Side-chain replacements in a minibinder against a Nif11 domain-containing protein

The target is a Nif11 domain-containing protein from Chroococcales.

Target sequence: MDNTTQLTPEEIQHYRQQFKDYPEALDALDLIAETDGDLIKSAGLLAMETGVKIPTRAGEEDNILDKLAKKCRSIVCDDDFINDLMKDLLTVAVATLAAGGQIPISVATSVVIYLAKKGIKQWCQFNA

Starting binder sequence: NPFLPPGNPAEQKETRDEALKILDGLKKEADDVVDDPKGMEENAEKMKNLFVLQNKHKASGQIADADYDEVTNATLAHIEDAHNRYSDALAAAQ

The predicted pose of the binder on its target:
């Protein structure tokens, strides 16, 4: 079990408080809770529900969250986004990612949480 | 149910076989509704229910750990494949 793709009930409650004014982000957290904190299962379901294409033939080791983050790589690895995420400004990060128009707020919520747990500088360095 | 005993090996195999049968049906259903946003949303809900059910089976010992991994990985692979076909069909319809 990879702690960068799994949320505890306590972490889910923490993120629900951060996203309290964002119903579509809270919808993502509800599905995360229903899948026992599994960010990968919930992201796949959210992408399917919203019609977001998951890129094929990314690296063989890429999970669904990596593929979705790579879809939005130009936003995710921009210095302003990295700084926002490192400051734990997750609502700003989700809004910025969704504003790019490639993924909705619900999918962006899962991606942002994953990148926050994974370490966005490390993720961008590996996927540069 | 916390009062149910864990499944024996035959019961565990039956749980695995039923889960894969359900997944196969959902794969065929997704093909039928590939260009129907509401149909695909309903299919995604059924996929979620399959994950929830298998999580309960794992917690209660009704599915072997290796079989749980097999079913959940197969479900994720289908989500990725069916979703990409749905996205392509939706784009072509517009």
């Amino acid at each position: 079990m990879d702690n960068t793709t799994q949320l505890t009930p306590e972490e889910i409650q923490h993120y629900r408080q951060q996203f309290k004014d964002y119903p579509e982000a809270l919808d993502a957290l509800d599905l995360i809770a229903e899948t026992d904190g599994d960010l990968i299962k919930s992201a796949g379901l959210l992408a399917m529900e919203t019609g977001v294409k998951i890129p094929t033939r990314a690296g063989e080791e890429d999970n669904i969250l990596d593929k979705l983050a790579k879809k939005c790589r130009s936003i995710v690895c921009d210095d302003d986004f990295i700084n926002d995420l490192m400051k734990d400004l997750l609502t700003v990060a989700v809004a910025t990612l969704a504003a790019g128009g490639q993924i909705p707020i619900s999918v962006a919520t899962s991606v942002v949480i994953y990148l926050a747990k994974k370490g966005i500088k490390q993720w961008c360095q590996f996927n540069a | 149910n916390p009062f149910l005993p864990p499944g024996n090996p035959a019961e565990q195999k039956e749980t695995r076989d039923e889960a894969l049968k359900i997944l196969d049906g959902l794969k065929k259903e997704a093909d039928d509704v590939v260009d129907d946003p509401k149909g695909m949303e309903e299919n995604a809900e059924k996929m979620k229910n399959l994950f929830v059910l298998q999580n309960k089976h794992k917690a209660s010992g009704q599915i072997a750990d290796a079989d749980y991994d097999e079913v959940t990985n197969a479900t994720l692979a289908h989500i990725e494949d069916a979703h990409n076909r749905y996205s392509d069909a939706l784009a072509a319809a517009q």

Every structure and every effect on binding described here is a computed prediction, not a measurement.

Is the N84D variant predicted to be a better binder than the starting design? No, it is predicted to be far worse. N84, on the binder's third helix, rests against target K53 and T56 and hydrogen bonds to the backbone of target I54. With aspartate, no reliable binding arrangement emerges. Aspartate has a similar shape but lacks the amide's hydrogen bond donor, which may be what that backbone needs.

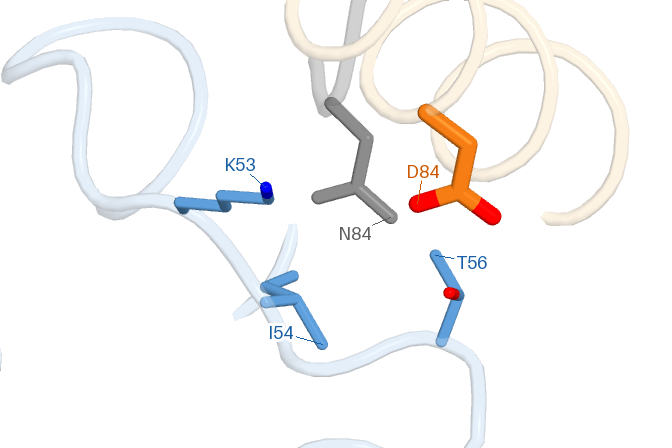
N84D beside target K53, I54 and T56, with the old side chain in gray, the new one in orange and the target's residues in blue. In every panel, a dashed line is a polar contact in that particular model; the discussion ignores those that don't recur across predictions.

Take I79H with D88T: better binder, worse binder, or equivalent? A far worse binder, by prediction. Both positions lie on the third helix, where I79 covers target G44 and M48 and D88 forms a salt bridge with target K53. The variant cannot be placed with confidence. It makes a greasy contact more polar and removes a charge pair, and either could be responsible.

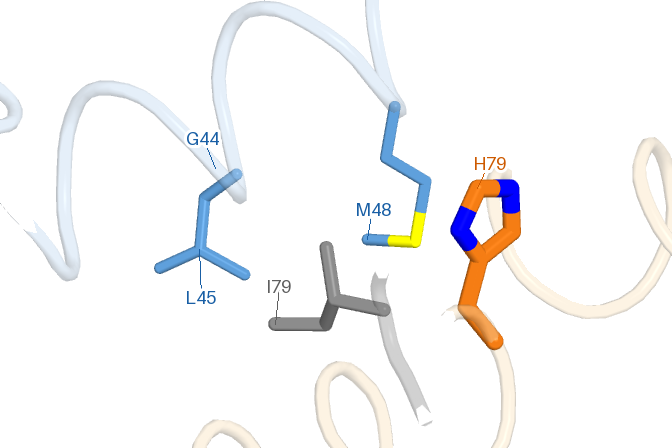
I79H with target G44, L45 and M48.

With A44N and I79V, does the binder become less sticky toward the target? Yes, it is predicted to be less sticky. A44 on the binder's second helix and I79 on its third both touch target M48, and I79 also meets target G44. The new contacts are uncertain. Valine may reach less far, or asparagine may be too polar beside methionine.

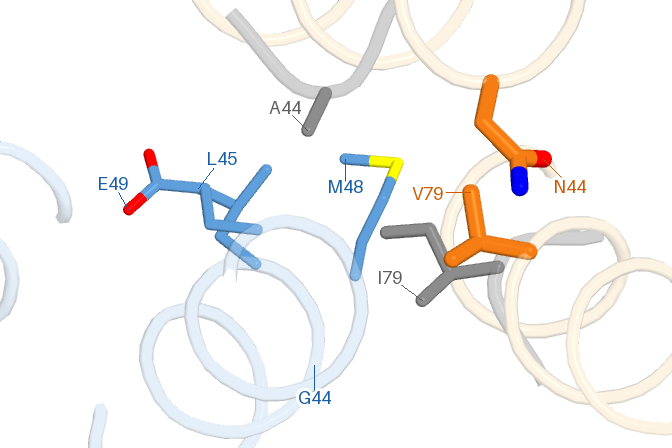
I79V and A44N with target G44, L45, M48 and E49.

Which word fits the predicted binding of S87Y: stronger or weaker? Weaker. S87, on the third helix, hydrogen bonds to the backbone of target G51 and leans on target K53. Tyrosine keeps a hydroxyl but holds it at the far end of a large ring, probably too far out for the same bond. The variant has no dependable pose in which to check this.

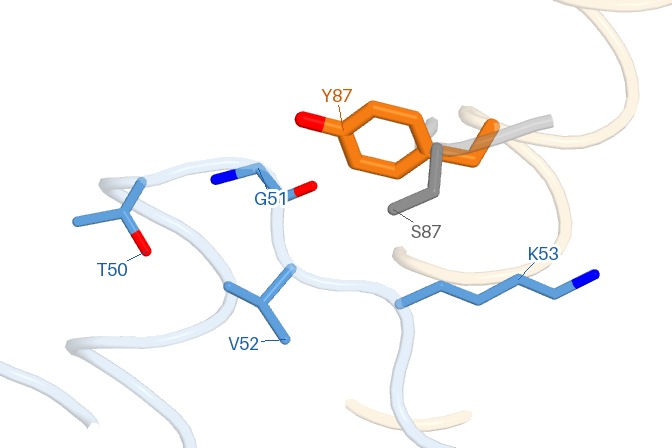
S87Y with target T50, G51, V52 and K53.

How should we rate N55F with D88V: helps, hurts, or neutral? It hurts predicted binding badly. N55, on the second helix, hydrogen bonds to target D36 and K41, while binder D88 pairs with target K53. Neither phenylalanine nor valine has a side chain capable of such polar interactions, and the modelled complex becomes uncertain. We cannot say how the cost divides between them.

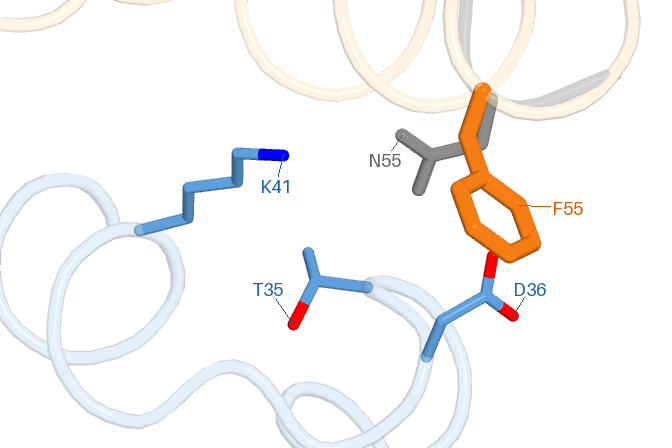
N55F, laid onto the earlier design's pose, with target T35, D36 and K41.

Is D88A on its own predicted to give a better binder? No, a far worse one. Alanine removes the carboxylate that pairs with target K53, and the binder no longer settles convincingly on the target. Since alanine generally sits well in a helix, the missing salt bridge is the likelier cause. That would also fit the earlier variants carrying threonine or valine here.

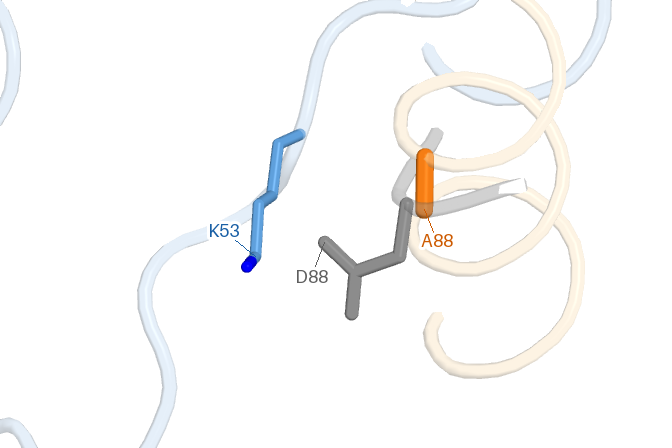
D88A, laid onto the earlier design's pose, with target K53.

How does M40A with F51Y come out: better, worse, or equivalent? Far worse, in the prediction. On the binder's second helix, M40 only grazes target M48, whereas F51 lies against target K41 and L45. No trustworthy pose shows what the new side chains do. The fuller contact makes F51 the natural suspect, but this pair alone cannot establish that.

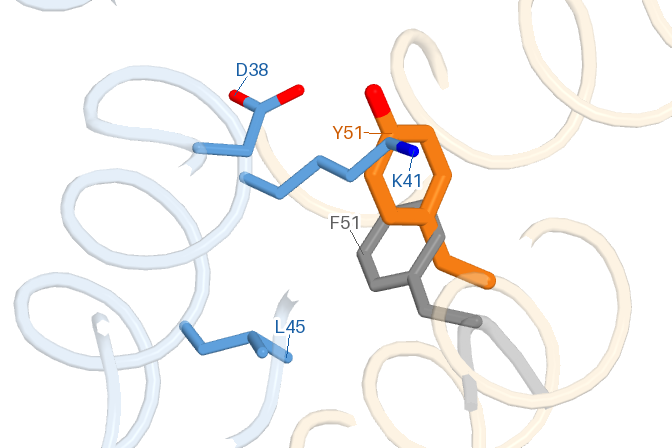
F51Y, laid onto the earlier design's pose, with target D38, K41 and L45.

With only F51Y, does the binder lose stickiness? Yes, it is predicted to be much less sticky. This replacement is therefore harmful even without M40A, and the binding arrangement again becomes unclear. Tyrosine adds just a hydroxyl to the ring that lies on target K41 and L45. Perhaps there is no room for it, or it gives up water without finding a partner.

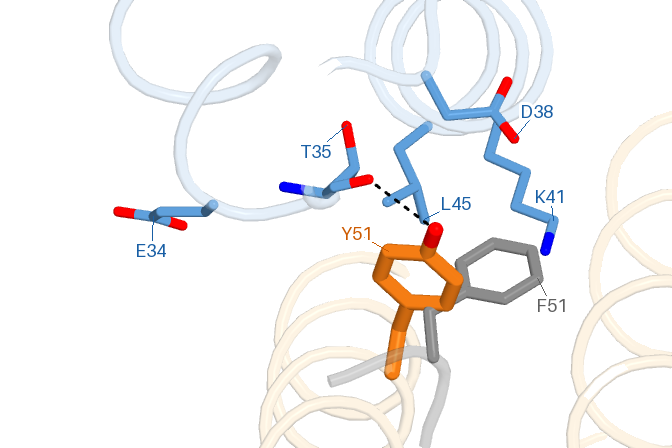
F51Y with target E34, T35, D38, K41 and L45.

Stronger or weaker: what do we expect of K48Y? Predicted binding is much weaker. K48, on the second helix, does two jobs, lying against target L31 and L45 and forming a salt bridge with target E34. Lysine suits both because its flexible hydrocarbon stem ends in a positive charge. Tyrosine, whose placement is unresolved, offers nonpolar surface but probably cannot make up for the lost charge and flexibility.

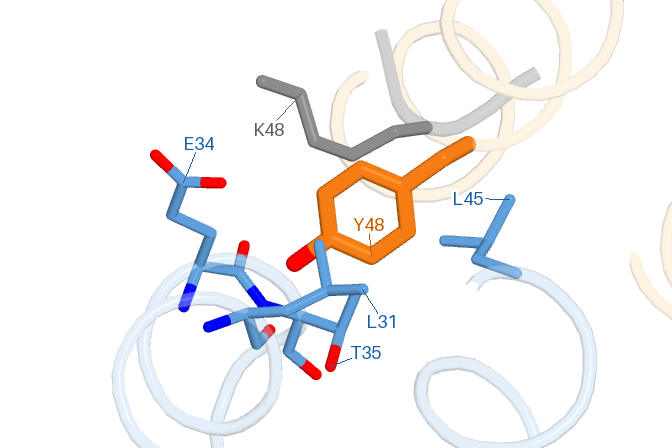
K48Y, laid onto the earlier design's pose, with target L31, E34, T35 and L45.

Does A44K with S87D help, hurt, or make no difference? It hurts greatly, by prediction. Small binder A44, against target M48, becomes long and charged. Binder S87 loses the hydroxyl that can donate a hydrogen bond to the backbone of target G51. Crowding at one site and a lost bond at the other are both plausible, and there is no reliable structure to distinguish them.

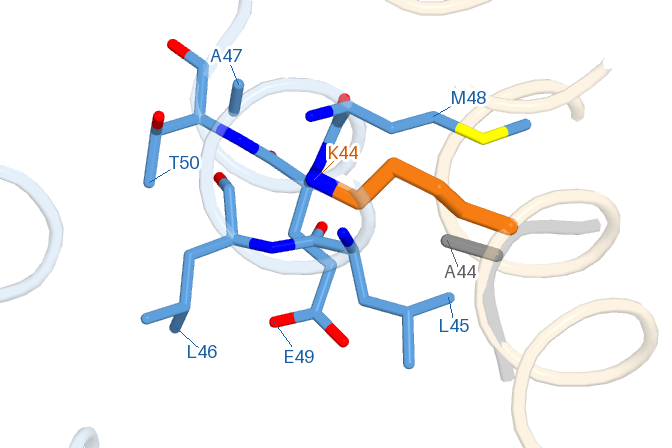
A44K, laid onto the earlier design's pose, with target L45, L46, A47, M48, E49 and T50.

Is F51M predicted to make the better binder? No, a far worse one. Methionine is still hydrophobic, but it puts a flexible chain in place of the flat ring against target K41 and L45, and no clear fit results. Taken with tyrosine, this suggests that the site depends on both the shape and the nonpolar character of phenylalanine.

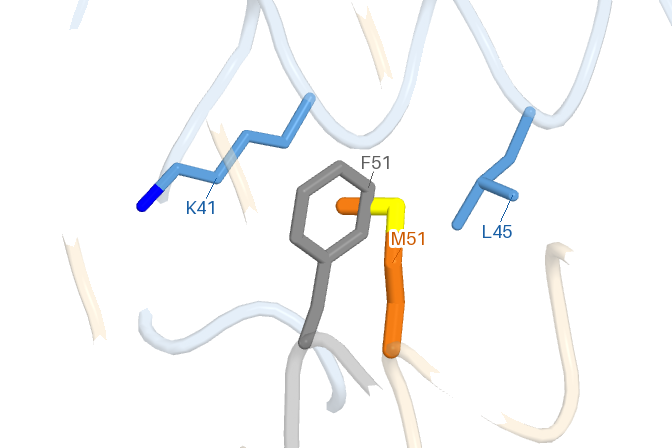
F51M with target K41 and L45.

Now judge K48E with F51E: better, worse, or equivalent? The predicted binder is far worse. The first replacement reverses the charge facing target E34, and the second puts a carboxylate where a ring covered target K41 and L45. Repulsion and lost hydrophobic contact are reasonable explanations, though neither glutamate can be located with confidence.

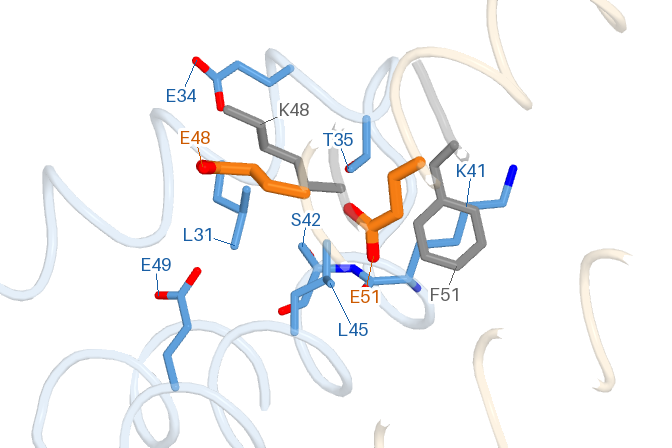
K48E and F51E, laid onto the earlier design's pose, with target L31, E34, T35, K41, S42, L45 and E49.

Do K48R and H83Q make the binder less sticky? Yes, much less, as computed. H83, on the third helix, nestles among target A47, M48, G51, V52 and K53, bonding to the backbone of A47, V52 and K53. Glutamine can also hydrogen bond, and arginine keeps the charge facing target E34, yet no convincing complex forms. Geometry may matter at either site. The starting design remains the best design so far.

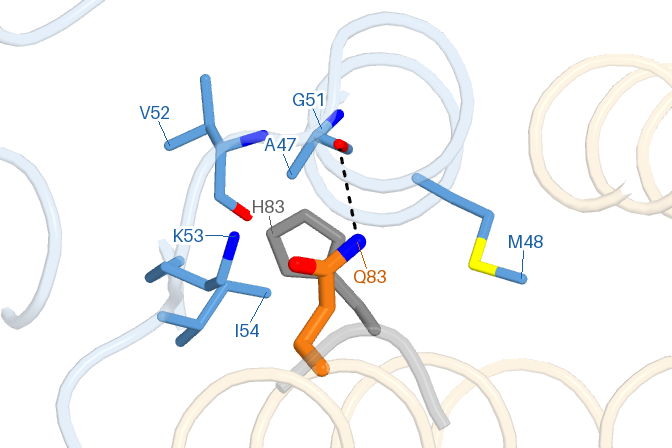
H83Q with target A47, M48, G51, V52, K53 and I54.

Which word suits binding with N43L: stronger or weaker? Stronger, and by a large predicted margin. Binder position 43, on the second helix, touches target M48 both before and after. Leucine offers that methionine a hydrocarbon surface in place of a polar amide, probably a better chemical match. Elsewhere, binder E41 gains a contact with target E49. N43L is carried forward in the best design so far.

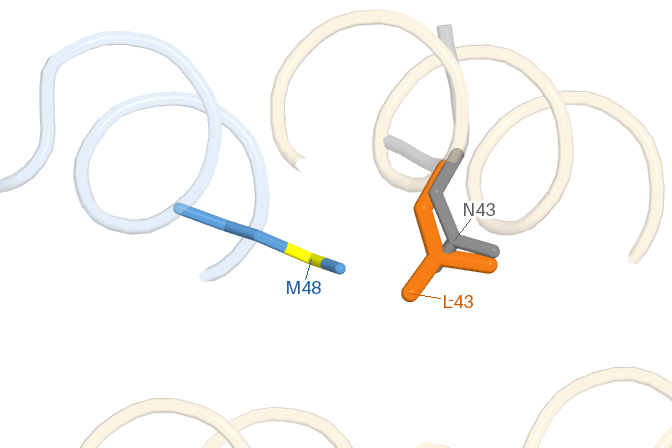
N43L with target M48.

Rate E80W, added to that design: helps, hurts, or neutral? It hurts predicted binding severely. In the N43L design, E80 on the third helix touches target I64 and forms a salt bridge with target K67. Tryptophan gives these up for contact with target I54. Binder E41 also loses target E49, binder N55 its hydrogen bond to target D36, and binder L76 its contact with target I40. The bulky ring seems to disturb the wider fit, and E80 stays.

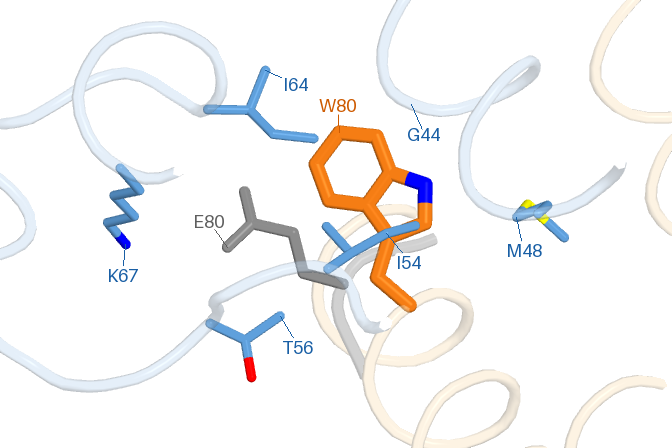
E80W with target G44, M48, I54, T56, I64 and K67.

Is I79R with E80G predicted to beat the best design so far? No, it is predicted to be far worse. Arginine brings bulk and charge to where binder I79 meets target G44 and M48. Glycine removes the side chain that reaches target I64 and K67, and it tends to loosen helices. Any of these could contribute, since the variant has no well-defined pose.

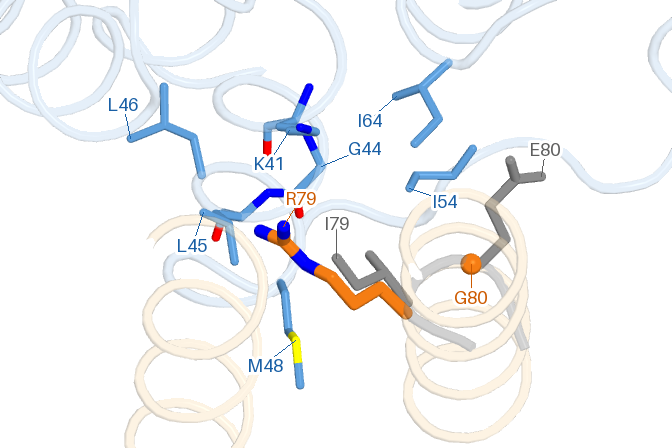
I79R and E80G, laid onto the earlier design's pose, with target K41, G44, L45, L46, M48, I54 and I64.

Consider E41R with H83S: better binder, worse binder, or equivalent? A far better binder than the N43L design, by prediction. On the second helix, E41 rests against target E49, while arginine only brushes it, so the replacement may chiefly relieve repulsion between like charges. Binder H83 touches target A47, M48 and G51 and bonds to the backbone of M48 and V52. The smaller serine keeps those bonds and the M48 contact, and adds a bond to the backbone of target A47.

Nearby, binder A82 now meets target M48, binder N84 packs against target I54, and binder Y86 reaches target T50. In exchange, binder A44 loses target M48 and N84 loses target T56. Serine may let the third helix settle closer, but neither replacement is tested alone, so neither can claim the gain. Both are kept.

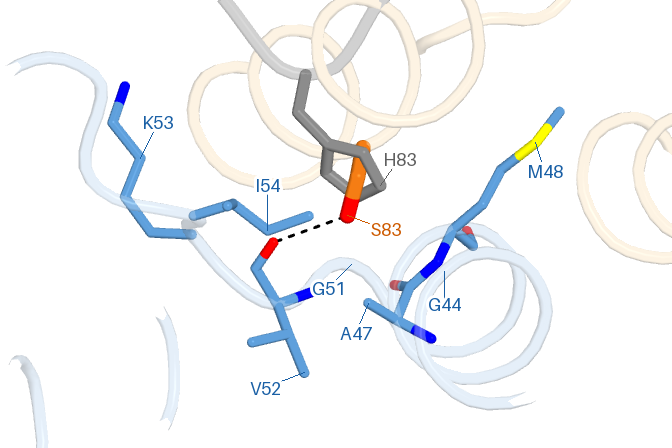
H83S with target G44, A47, M48, G51, V52, K53 and I54.

The best design overall carries E41R, N43L and H83S, and is predicted to bind far better than the start, with a confidently modelled interface.

Final binder sequence: NPFLPPGNPAEQKETRDEALKILDGLKKEADDVVDDPKGMRELAEKMKNLFVLQNKHKASGQIADADYDEVTNATLAHIEDASNRYSDALAAAQ

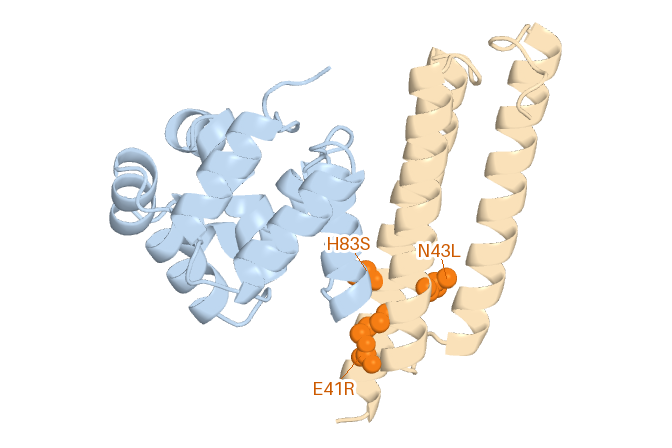
The whole final complex, with the target in pale blue, the binder in pale orange and the side chains that differ from the start as orange spheres.

What, then, does this target want from a binder? The predictions favor a nonpolar surface around target G44, L45 and M48. Binder M40, L43, M47, I79 and A82 gather around that methionine, and leucine at 43 is the one gain traced to a single replacement. Alongside them, binder F51 covers target K41 and L45, where phenylalanine is preferred to both tyrosine and methionine.

Around this center, the predictions favor complementary charges: binder K48 with target E34, binder E80 with target K67, and binder D88 with target K53. They also favor compact hydrogen bond donors, binder S83, N84 and S87, along the target backbone from A47 to I54, although serine at 83 is supported only together with arginine at 41. Binder N55 bonds to target D36 and K41. Binder Y68, T72 and L76 also meet that lysine, but no variant tests them.

The predictions argue against removing those salt bridges, bringing polar or charged groups into the nonpolar center, and replacing the small backbone partners with acids or large rings. Even a replacement that looks conservative can fare poorly, so the favored side chain matches its patch of the target in shape as well as chemistry.